Mutational analysis of a minibinder against a Bacteroides RNA polymerase sigma-70 factor

Target, RNA polymerase sigma-70 factor from Bacteroides: MNKNQRIENEGQILKLVSEGDSQAFRTLYMHYYDRLFNFAMLFLHSEAASEDVIGDVFFVIWKERSMLTSIPNFHPYIYQAVRNGCLNVLKSGYISKRDDIPDTELQINISTETPLDELSYKELHHAVKQAIISLPERCRIIFKMAKEDEMNHREIAETLNVKLCTVERQLLLAKAKIKEAIKPFLEKI

Starting binder: PPPSLSEILSPPGLHAALVELARRAKTRRAKRIARAAIFLLPAQDDDDEELFRALAEPVRAYLRSDDEGERERAASRLLEVVRRAL

Here is the predicted structure of the unmutated complex.
Amino acid sequence: MNKNQRIENEGQILKLVSEGDSQAFRTLYMHYYDRLFNFAMLFLHSEAASEDVIGDVFFVIWKERSMLTSIPNFHPYIYQAVRNGCLNVLKSGYISKRDDIPDTELQINISTETPLDELSYKELHHAVKQAIISLPERCRIIFKMAKEDEMNHREIAETLNVKLCTVERQLLLAKAKIKEAIKPFLEKI
Amino acid sequence: PPPSLSEILSPPGLHAALVELARRAKTRRAKRIARAAIFLLPAQDDDDEELFRALAEPVRAYLRSDDEGERERAASRLLEVVRRAL
């Protein structure tokens, strides 16, 4: 399922897909689906609309599969395709932008084995989660892409069509908010 | 066995070492310090190598020590790093 890594042998998988190998296409789809779904949810806040965007993106990838090996960096390419699909849905007005962002679990790798200090740890986890939720939308998206989608700063800038300095500034803002959430937890030492 | 310094100097390695420290620590103080440090870990391609190295050394020292006094001193060094980063 979710490996928090780039697909192994992605170049080989893309070559096989470009040659019409449906099993390779299924492998590509299964590797990317959960990450792209969570990414689309950041824009659309709708499971149905997000599934539709992902489906449309993969339909186009299969239809135009002969050109896949000419894409220099597939990872930001497919994220950009999903982002563009999401923006088109939002332009159409089919989805209200007034929906609250759902209480989404953090995808930070944190051990859940917490024997005697579980309440204090849950309070820290909740504070950090609230800090992330409180970030401006672009800042939160950039933070999630860096932290959970394993994108470097240049890949994020390319995917979102923003300057590298904007990405770096937004990540600093996100880190500052997390530090603020942590400080009270340590003052009781 | 305690992880080597080279193992800790990777982002997954330092995360795992902090989780292990939090699990093994006998004091609430050490557990709380380790848990807070997990949230301060640099992202995978973050340029904060100074913070990363500063966290790694006391974590390694803690996990290598069989003496509670040495572990407490390592925890204090870790807290100093964490507080400076905040």
């Amino acid at each position: 399922m979710n490996k928090n890594q780039r697909i192994e042998n992605e170049g080989q998988i893309l070559k096989l897909v470009s040659e019409g190998d449906s099993q390779a296409f299924r492998t590509l789809y299964m590797h990317y689906y959960d990450r792209l779904f969570n990414f689309a949810m950041l824009f659309l806040h709708s499971e149905a609309a997000s599934e539709d965007v992902i489906g449309d993106v993969f339909f186009v990838i299969w239809k135009e599969r002969s050109m896949l090996t000419s894409i220099p960096n597939f990872h930001p390419y497919i994220y950009q395709a999903v982002r563009n699909g999401c923006l088109n849905v939002l332009k159409s007005g089919y989805i209200s932008k007034r929906d609250d962002i759902p209480d989404t679990e953090l995808q930070i790798n944190i051990s859940t084995e917490t024997p005697l200090d579980e309440l204090s740890y849950k309070e820290l986890h909740h504070a950090v989660k609230q800090a992330i939720i409180s970030l401006p939308e672009r800042c939160r998206i950039i933070f999630k892409m860096a932290k959970e989608d394993e994108m470097n700063h240049r890949e994020i800038a390319e995917t979102l069509n923003v300057k590298l300095c904007t990405v770096e500034r937004q990540l600093l803002l996100a880190k500052a908010k997390i530090k603020e959430a942590i400080k009270p937890f340590l003052e009781k030492i | 066995p305690p992880p080597s310094l080279s193992e800790i100097l990777s982002p997954p390695g330092l995360h795992a070492a902090l989780v292990e420290l939090a699990r093994r620590a006998k004091t609430r103080r050490a557990k709380r310090i380790a848990r807070a440090a997990i949230f301060l870990l640099p992202a995978q391609d973050d340029d904060d190598e100074e913070l990363f190295r500063a966290l790694a050394e006391p974590v390694r020292a803690y996990l290598r020590s069989d003496d509670e006094g040495e572990r407490e001193r390592a925890a204090s060094r870790l807290l100093e790093v964490v507080r400076r980063a905040l």

All structures and binding effects described here are computed predictions, and none has been measured.

1. The binder bearing R35F is predicted to hold the target far better than the starting design, the initial reference. Arg35, in binder helix 3, rests against target Tyr121; Phe35 keeps that contact and also reaches target Ser120 and Phe185. An uncharged ring probably suits this aromatic patch better than a flexible, charged side chain. This variant becomes the reference.

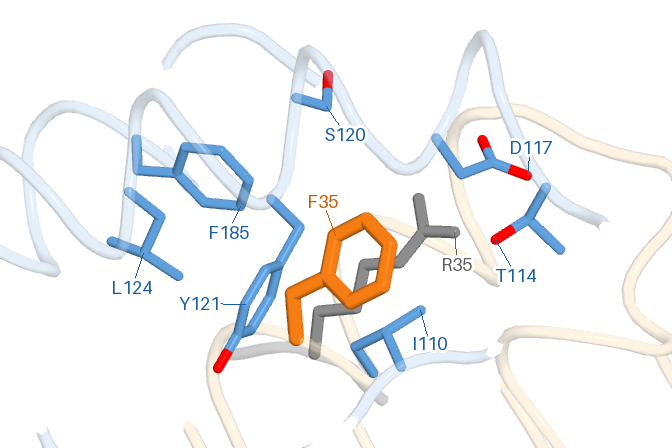
R35F near target Ser120, Tyr121, Leu124 and Phe185, with the old side chain in gray, the new one in orange and target residues in blue. Throughout, dashed lines are the polar contacts of just the one model drawn; the text follows the consensus of the predictions, so the two can differ.

2. Modelling suggests that P42L enhances recognition of the target. Pro42, in binder helix 3, only grazes target Lys147, whereas Leu42 hydrogen-bonds to it through the backbone and lies against target Ile108 and Ile110. The pose also shifts: among other changes, binder Ala43 meets target Ile178 and the backbone of binder Gln44 bonds to target Lys147, while binder Asp46 loses its salt bridge to target Lys175. The gain may therefore reflect both the new side chain and the new fit. P42L is carried forward.

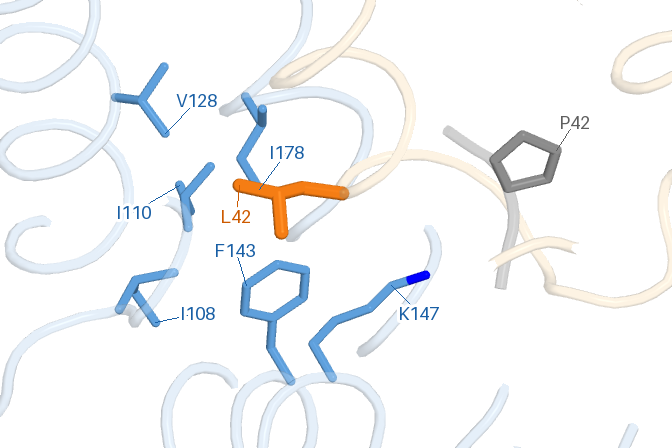
P42L, with the old binder laid onto the new pose, near target Ile108, Ile110, Lys147 and Ile178.

3. The S6P variant is expected to bind about as strongly as the reference. Neither serine nor proline at this site in binder helix 1 makes lasting contact with the target, which is consistent with the neutral result. The mutation is not retained.

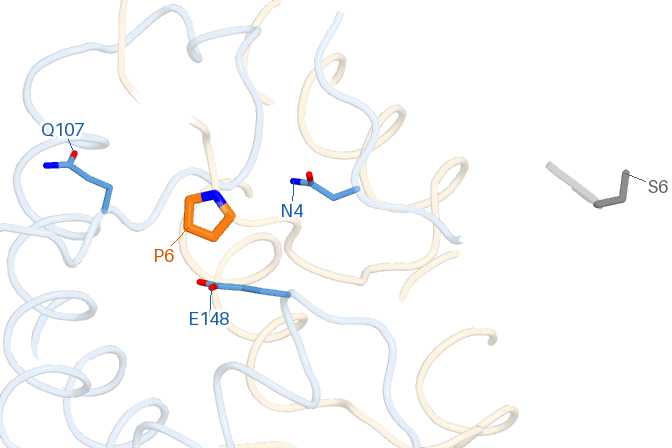
S6P, with the old binder laid onto the new pose, shown with target Asn4, Gln107 and Glu148.

4. The computed effect of H15V/R28F/R32V, judged against the reference, is neutral. Val15 in binder helix 2 sits more firmly against target Ile110 than histidine does, and Phe28 in helix 3 trades a glancing contact with target Asp117 for contact with Ser120. Binder Val32 still meets target Phe185 and Ile189, but lacks the arginine's salt bridge to Glu123 and its hydrogen bonds to Ser120 and the Phe185 backbone. New nonpolar contacts may offset the lost polar ones. The reference is unchanged.

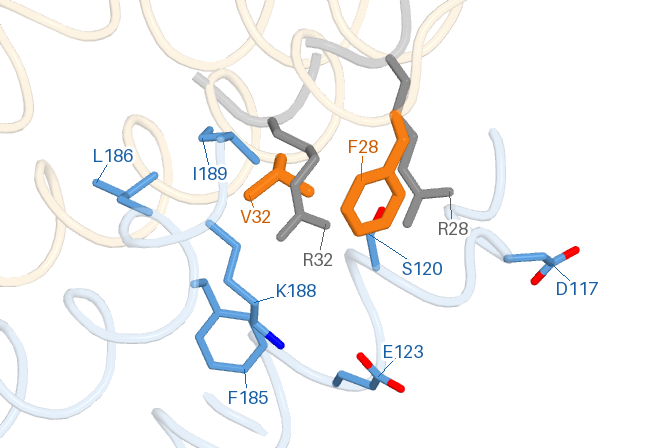
R32V and R28F with target Asp117, Ser120, Glu123, Phe185 and Ile189.

5. The binder bearing P11M/Q44I/E49Y is predicted to hold the target better than the reference. Met11 in binder helix 2 gives up the proline's contact with target Met1, and position 49 in helix 4 stays off the interface. In the binder loop after helix 3, Ile44 makes the same backbone hydrogen bond to target Lys147 as glutamine. These contacts do not explain the gain, and no single mutation can be credited. All three enter the reference.

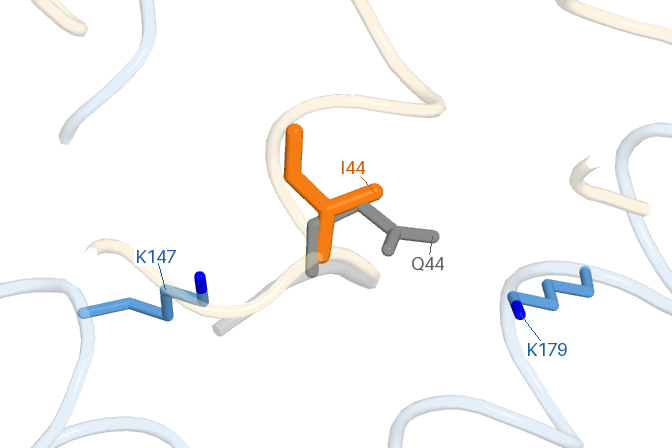
Q44I with target Lys147 and Lys179.

6. Modelling suggests that L42Y has little effect on recognition of the target. In the current reference, binder Leu42 touches target Ile178 and bonds through its backbone to Lys147. Tyr42 exchanges both interactions for contacts with target Ile110 and Phe143, apparently an even trade within a largely hydrophobic region. Leucine is kept.

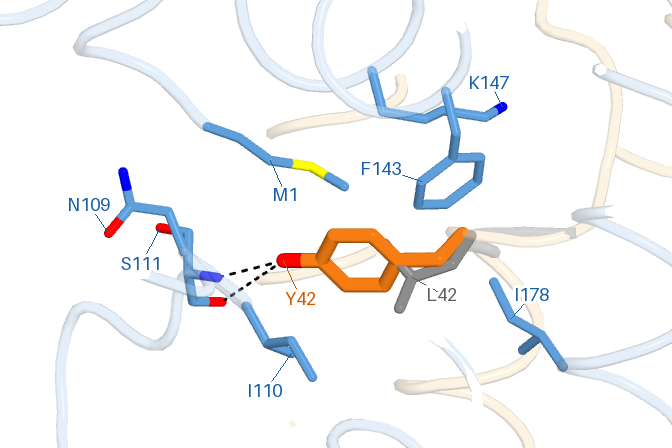
L42Y with target Ile110, Phe143, Lys147 and Ile178.

7. In the predictions, the R83K variant binds about as strongly as the reference. Lys83, in binder helix 5, settles against target Leu186, which arginine only brushes. Binder Ala36 meanwhile switches from target Leu186 to Phe185, and binder Ile33 reaches target Ile189. This charge-preserving mutation seems mainly to redistribute contacts, and it is not adopted.

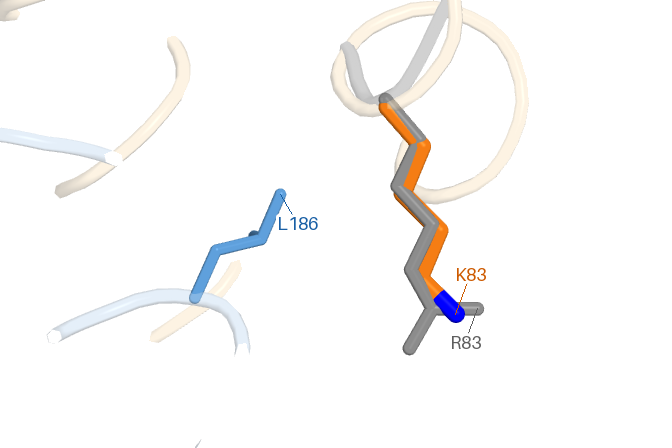
R83K with target Leu186.

8. The predicted effect of L42W/D46Y/L86D is a reduction in binding. Binder Trp42 spreads across target Ile108, Ile110, Ile132 and Phe143 and hydrogen-bonds to the Asn109 backbone, while binder loop position 46 remains out of contact. At the binder's C terminus, Leu86 lies along target Lys179, Ile182 and Lys183, but Asp86 only skims Lys179, despite the complementary charge. Binder Phe39 also loses target Ile182. Weaker hydrophobic coverage here may outweigh what tryptophan adds, although the mutations' effects cannot be separated. None is kept.

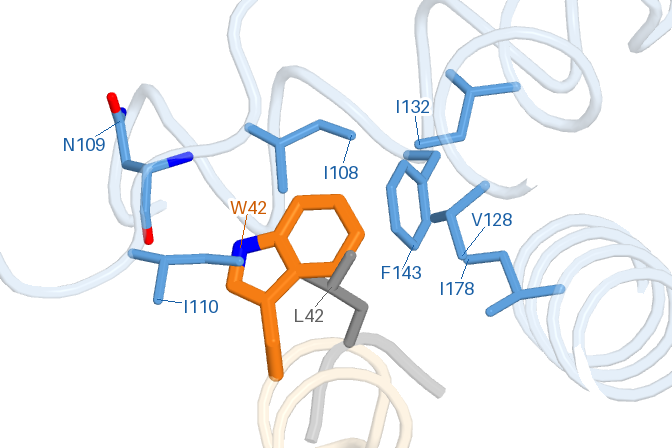
L42W with target Ile108, Asn109, Ile110, Ile132 and Phe143.

9. The binder bearing R28Y is expected to hold the target about as well as the reference. In this background, neither arginine nor tyrosine at this site in binder helix 3 engages the target consistently. Contacts gained elsewhere, from binder Ala22 to target Leu116 and from binder Leu86 to target Leu186, bring no clear benefit. Arg28 stays.

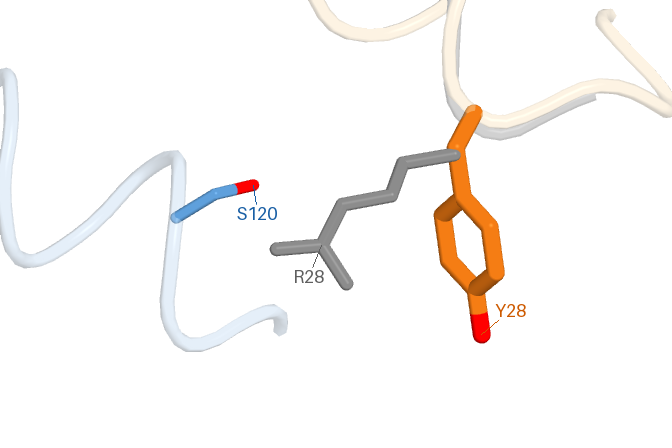
R28Y with target Ser120.

10. Modelling suggests that P12E/F35R/L42I greatly hinders recognition of the target. Glu12 in binder helix 2 loses a marginal contact with target Met1. Binder Ile42 preserves the backbone bond to target Lys147 but moves from Ile178 to Ile108 and Phe143. Binder Arg35 keeps target Tyr121 and forms a salt bridge with Glu118, yet forfeits the ring's contacts with Leu116, Ser120 and Phe185. Variant 1, which isolates the opposite exchange, makes loss of the ring a likely contributor, though the other mutations may share responsibility. The reference stands.

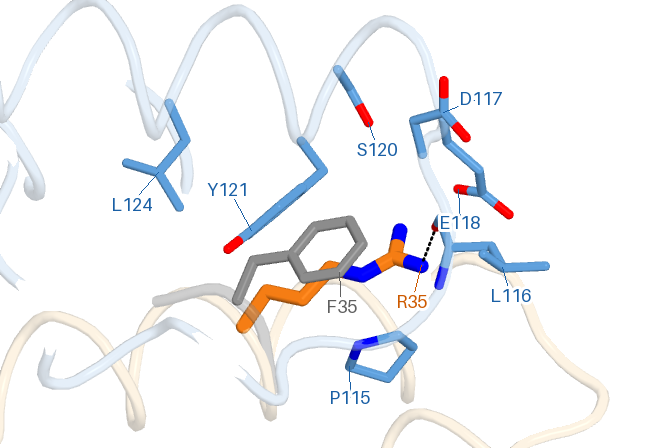
F35R with target Leu116, Glu118, Ser120 and Tyr121.

11. The R32E/F35L/A36S variant is computed to bind less strongly than the reference. All three sites lie in binder helix 3. Glu32 hydrogen-bonds to target Ser120 but loses Phe185, and Leu35 touches target Ile110 and Tyr121 while releasing Leu116, Ser120 and Phe185. Ser36 makes only faint contacts where alanine sits against target Leu186. The backbone bond from binder Leu42 to target Lys147 also disappears. Poorer coverage of target Phe185 and Leu186 is a plausible joint cause, and the variant is discarded.

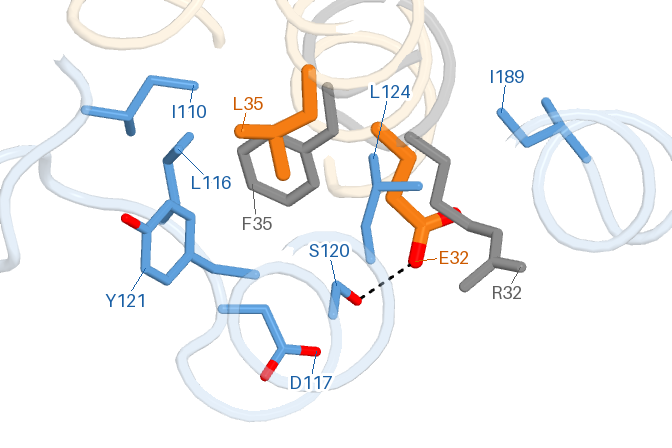
F35L and R32E with target Ile110, Leu116, Ser120, Tyr121 and Ile189.

12. Judged against the reference, the modelled effect of A43Y is a reduction in binding. Ala43, at the end of binder helix 3, nestles among target Lys175, Ile178 and Lys179, whereas Tyr43 makes only light contact with target Lys147 and Lys175. The space probably accommodates a methyl group but is too tight for a ring. Alanine is retained.

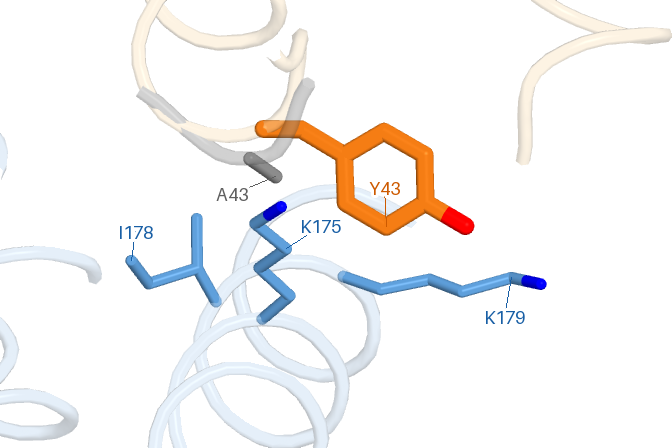
A43Y with target Lys175, Ile178 and Lys179.

13. The binder bearing I44R is predicted to hold the target less well than the reference. The backbone hydrogen bond to target Lys147 survives, but Arg44 brings a positive charge close to target Lys179. Repulsion is the likely cost, and a new salt bridge from binder Asp46 to target Lys147 apparently fails to compensate. Ile44 remains.

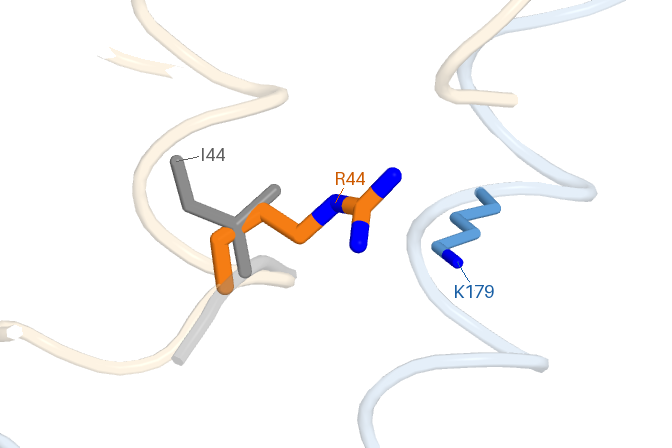
I44R with target Lys179.

14. Modelling suggests that F35Y leaves recognition of the target essentially unchanged. Binder Tyr35 reproduces the phenylalanine's contacts with target Leu116, Ser120, Tyr121 and Phe185 and adds a hydrogen bond to Glu118. The shared ring appears to be what matters, perhaps because the new bond merely replaces bonds to water. The reference keeps Phe35.

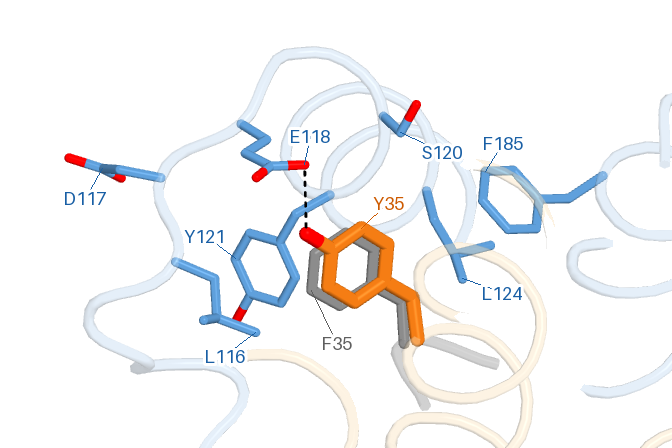
F35Y with target Leu116, Glu118, Ser120, Tyr121 and Phe185.

15. The L86I variant is expected to bind about as strongly as the reference. Binder Ile86 retains the contacts with target Lys179, Ile182 and Lys183 and adds Leu186. Other contacts rearrange: target Ile189 meets binder Ile33 in place of Arg29, and binder Arg32 loses its hydrogen bond to the target Phe185 backbone. Either branched hydrophobic side chain seems adequate at the terminus, and Leu86 is kept.

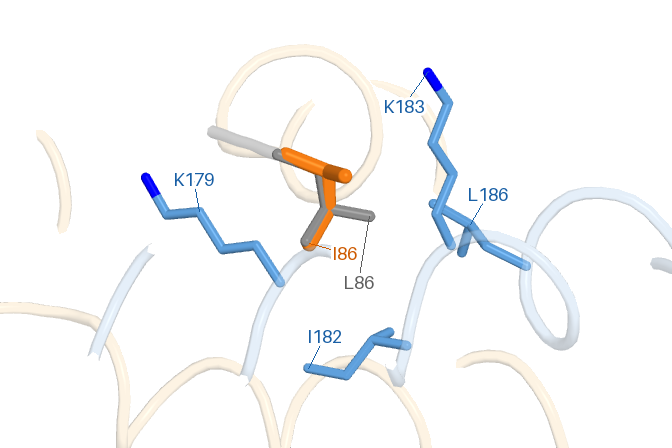
L86I with target Lys179, Ile182, Lys183 and Leu186.

The best design overall is variant 5, which carries P11M/R35F/P42L/Q44I/E49Y. It is predicted to bind far better than the starting design, and its interface is modelled with confidence.

Final binder: PPPSLSEILSMPGLHAALVELARRAKTRRAKRIAFAAIFLLLAIDDDDYELFRALAEPVRAYLRSDDEGERERAASRLLEVVRRAL

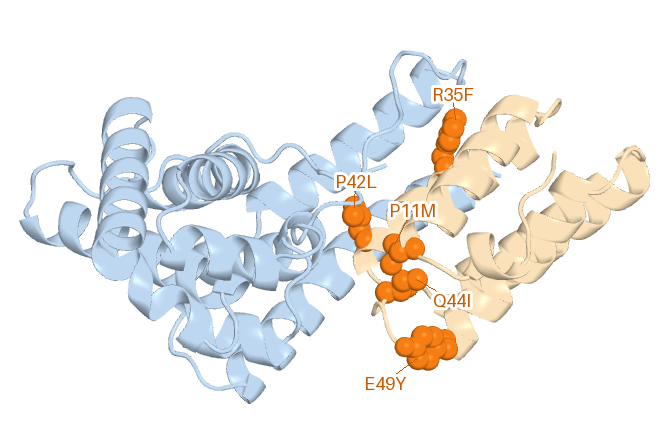
The whole final complex, with the target in pale blue, the binder in pale orange and the side chains that differ from the start as orange spheres.

Against this target, the predictions favor a largely hydrophobic interface carried by binder helix 3. The clearest preference is for an aromatic ring, phenylalanine or tyrosine, at binder position 35, facing target Leu116, Ser120, Tyr121 and Phe185. Binder Phe39, which is never mutated, covers target Tyr121, Leu124, His125, Val128 and Ile182, while binder Arg32 and Ala36 meet target Phe185 and Leu186, respectively. Binder position 42 does better with leucine than proline and tolerates tyrosine, and position 43 favors the small alanine. Backbone hydrogen bonds from binder positions 42 and 44 to target Lys147, and a salt bridge from binder Asp45 to target Lys175, border this surface. At binder position 86, leucine or isoleucine suits the site around target Ile182.

The predictions argue against arginine at binder position 35, a bulky ring at 43 and a positive charge at 44. Aspartate at 86 and the R32E/F35L/A36S substitutions also warrant caution, although that evidence comes only from combined mutations. Added salt bridges or hydrogen bonds do not reliably improve predicted binding, which appears to depend more on nonpolar side chains of the right size.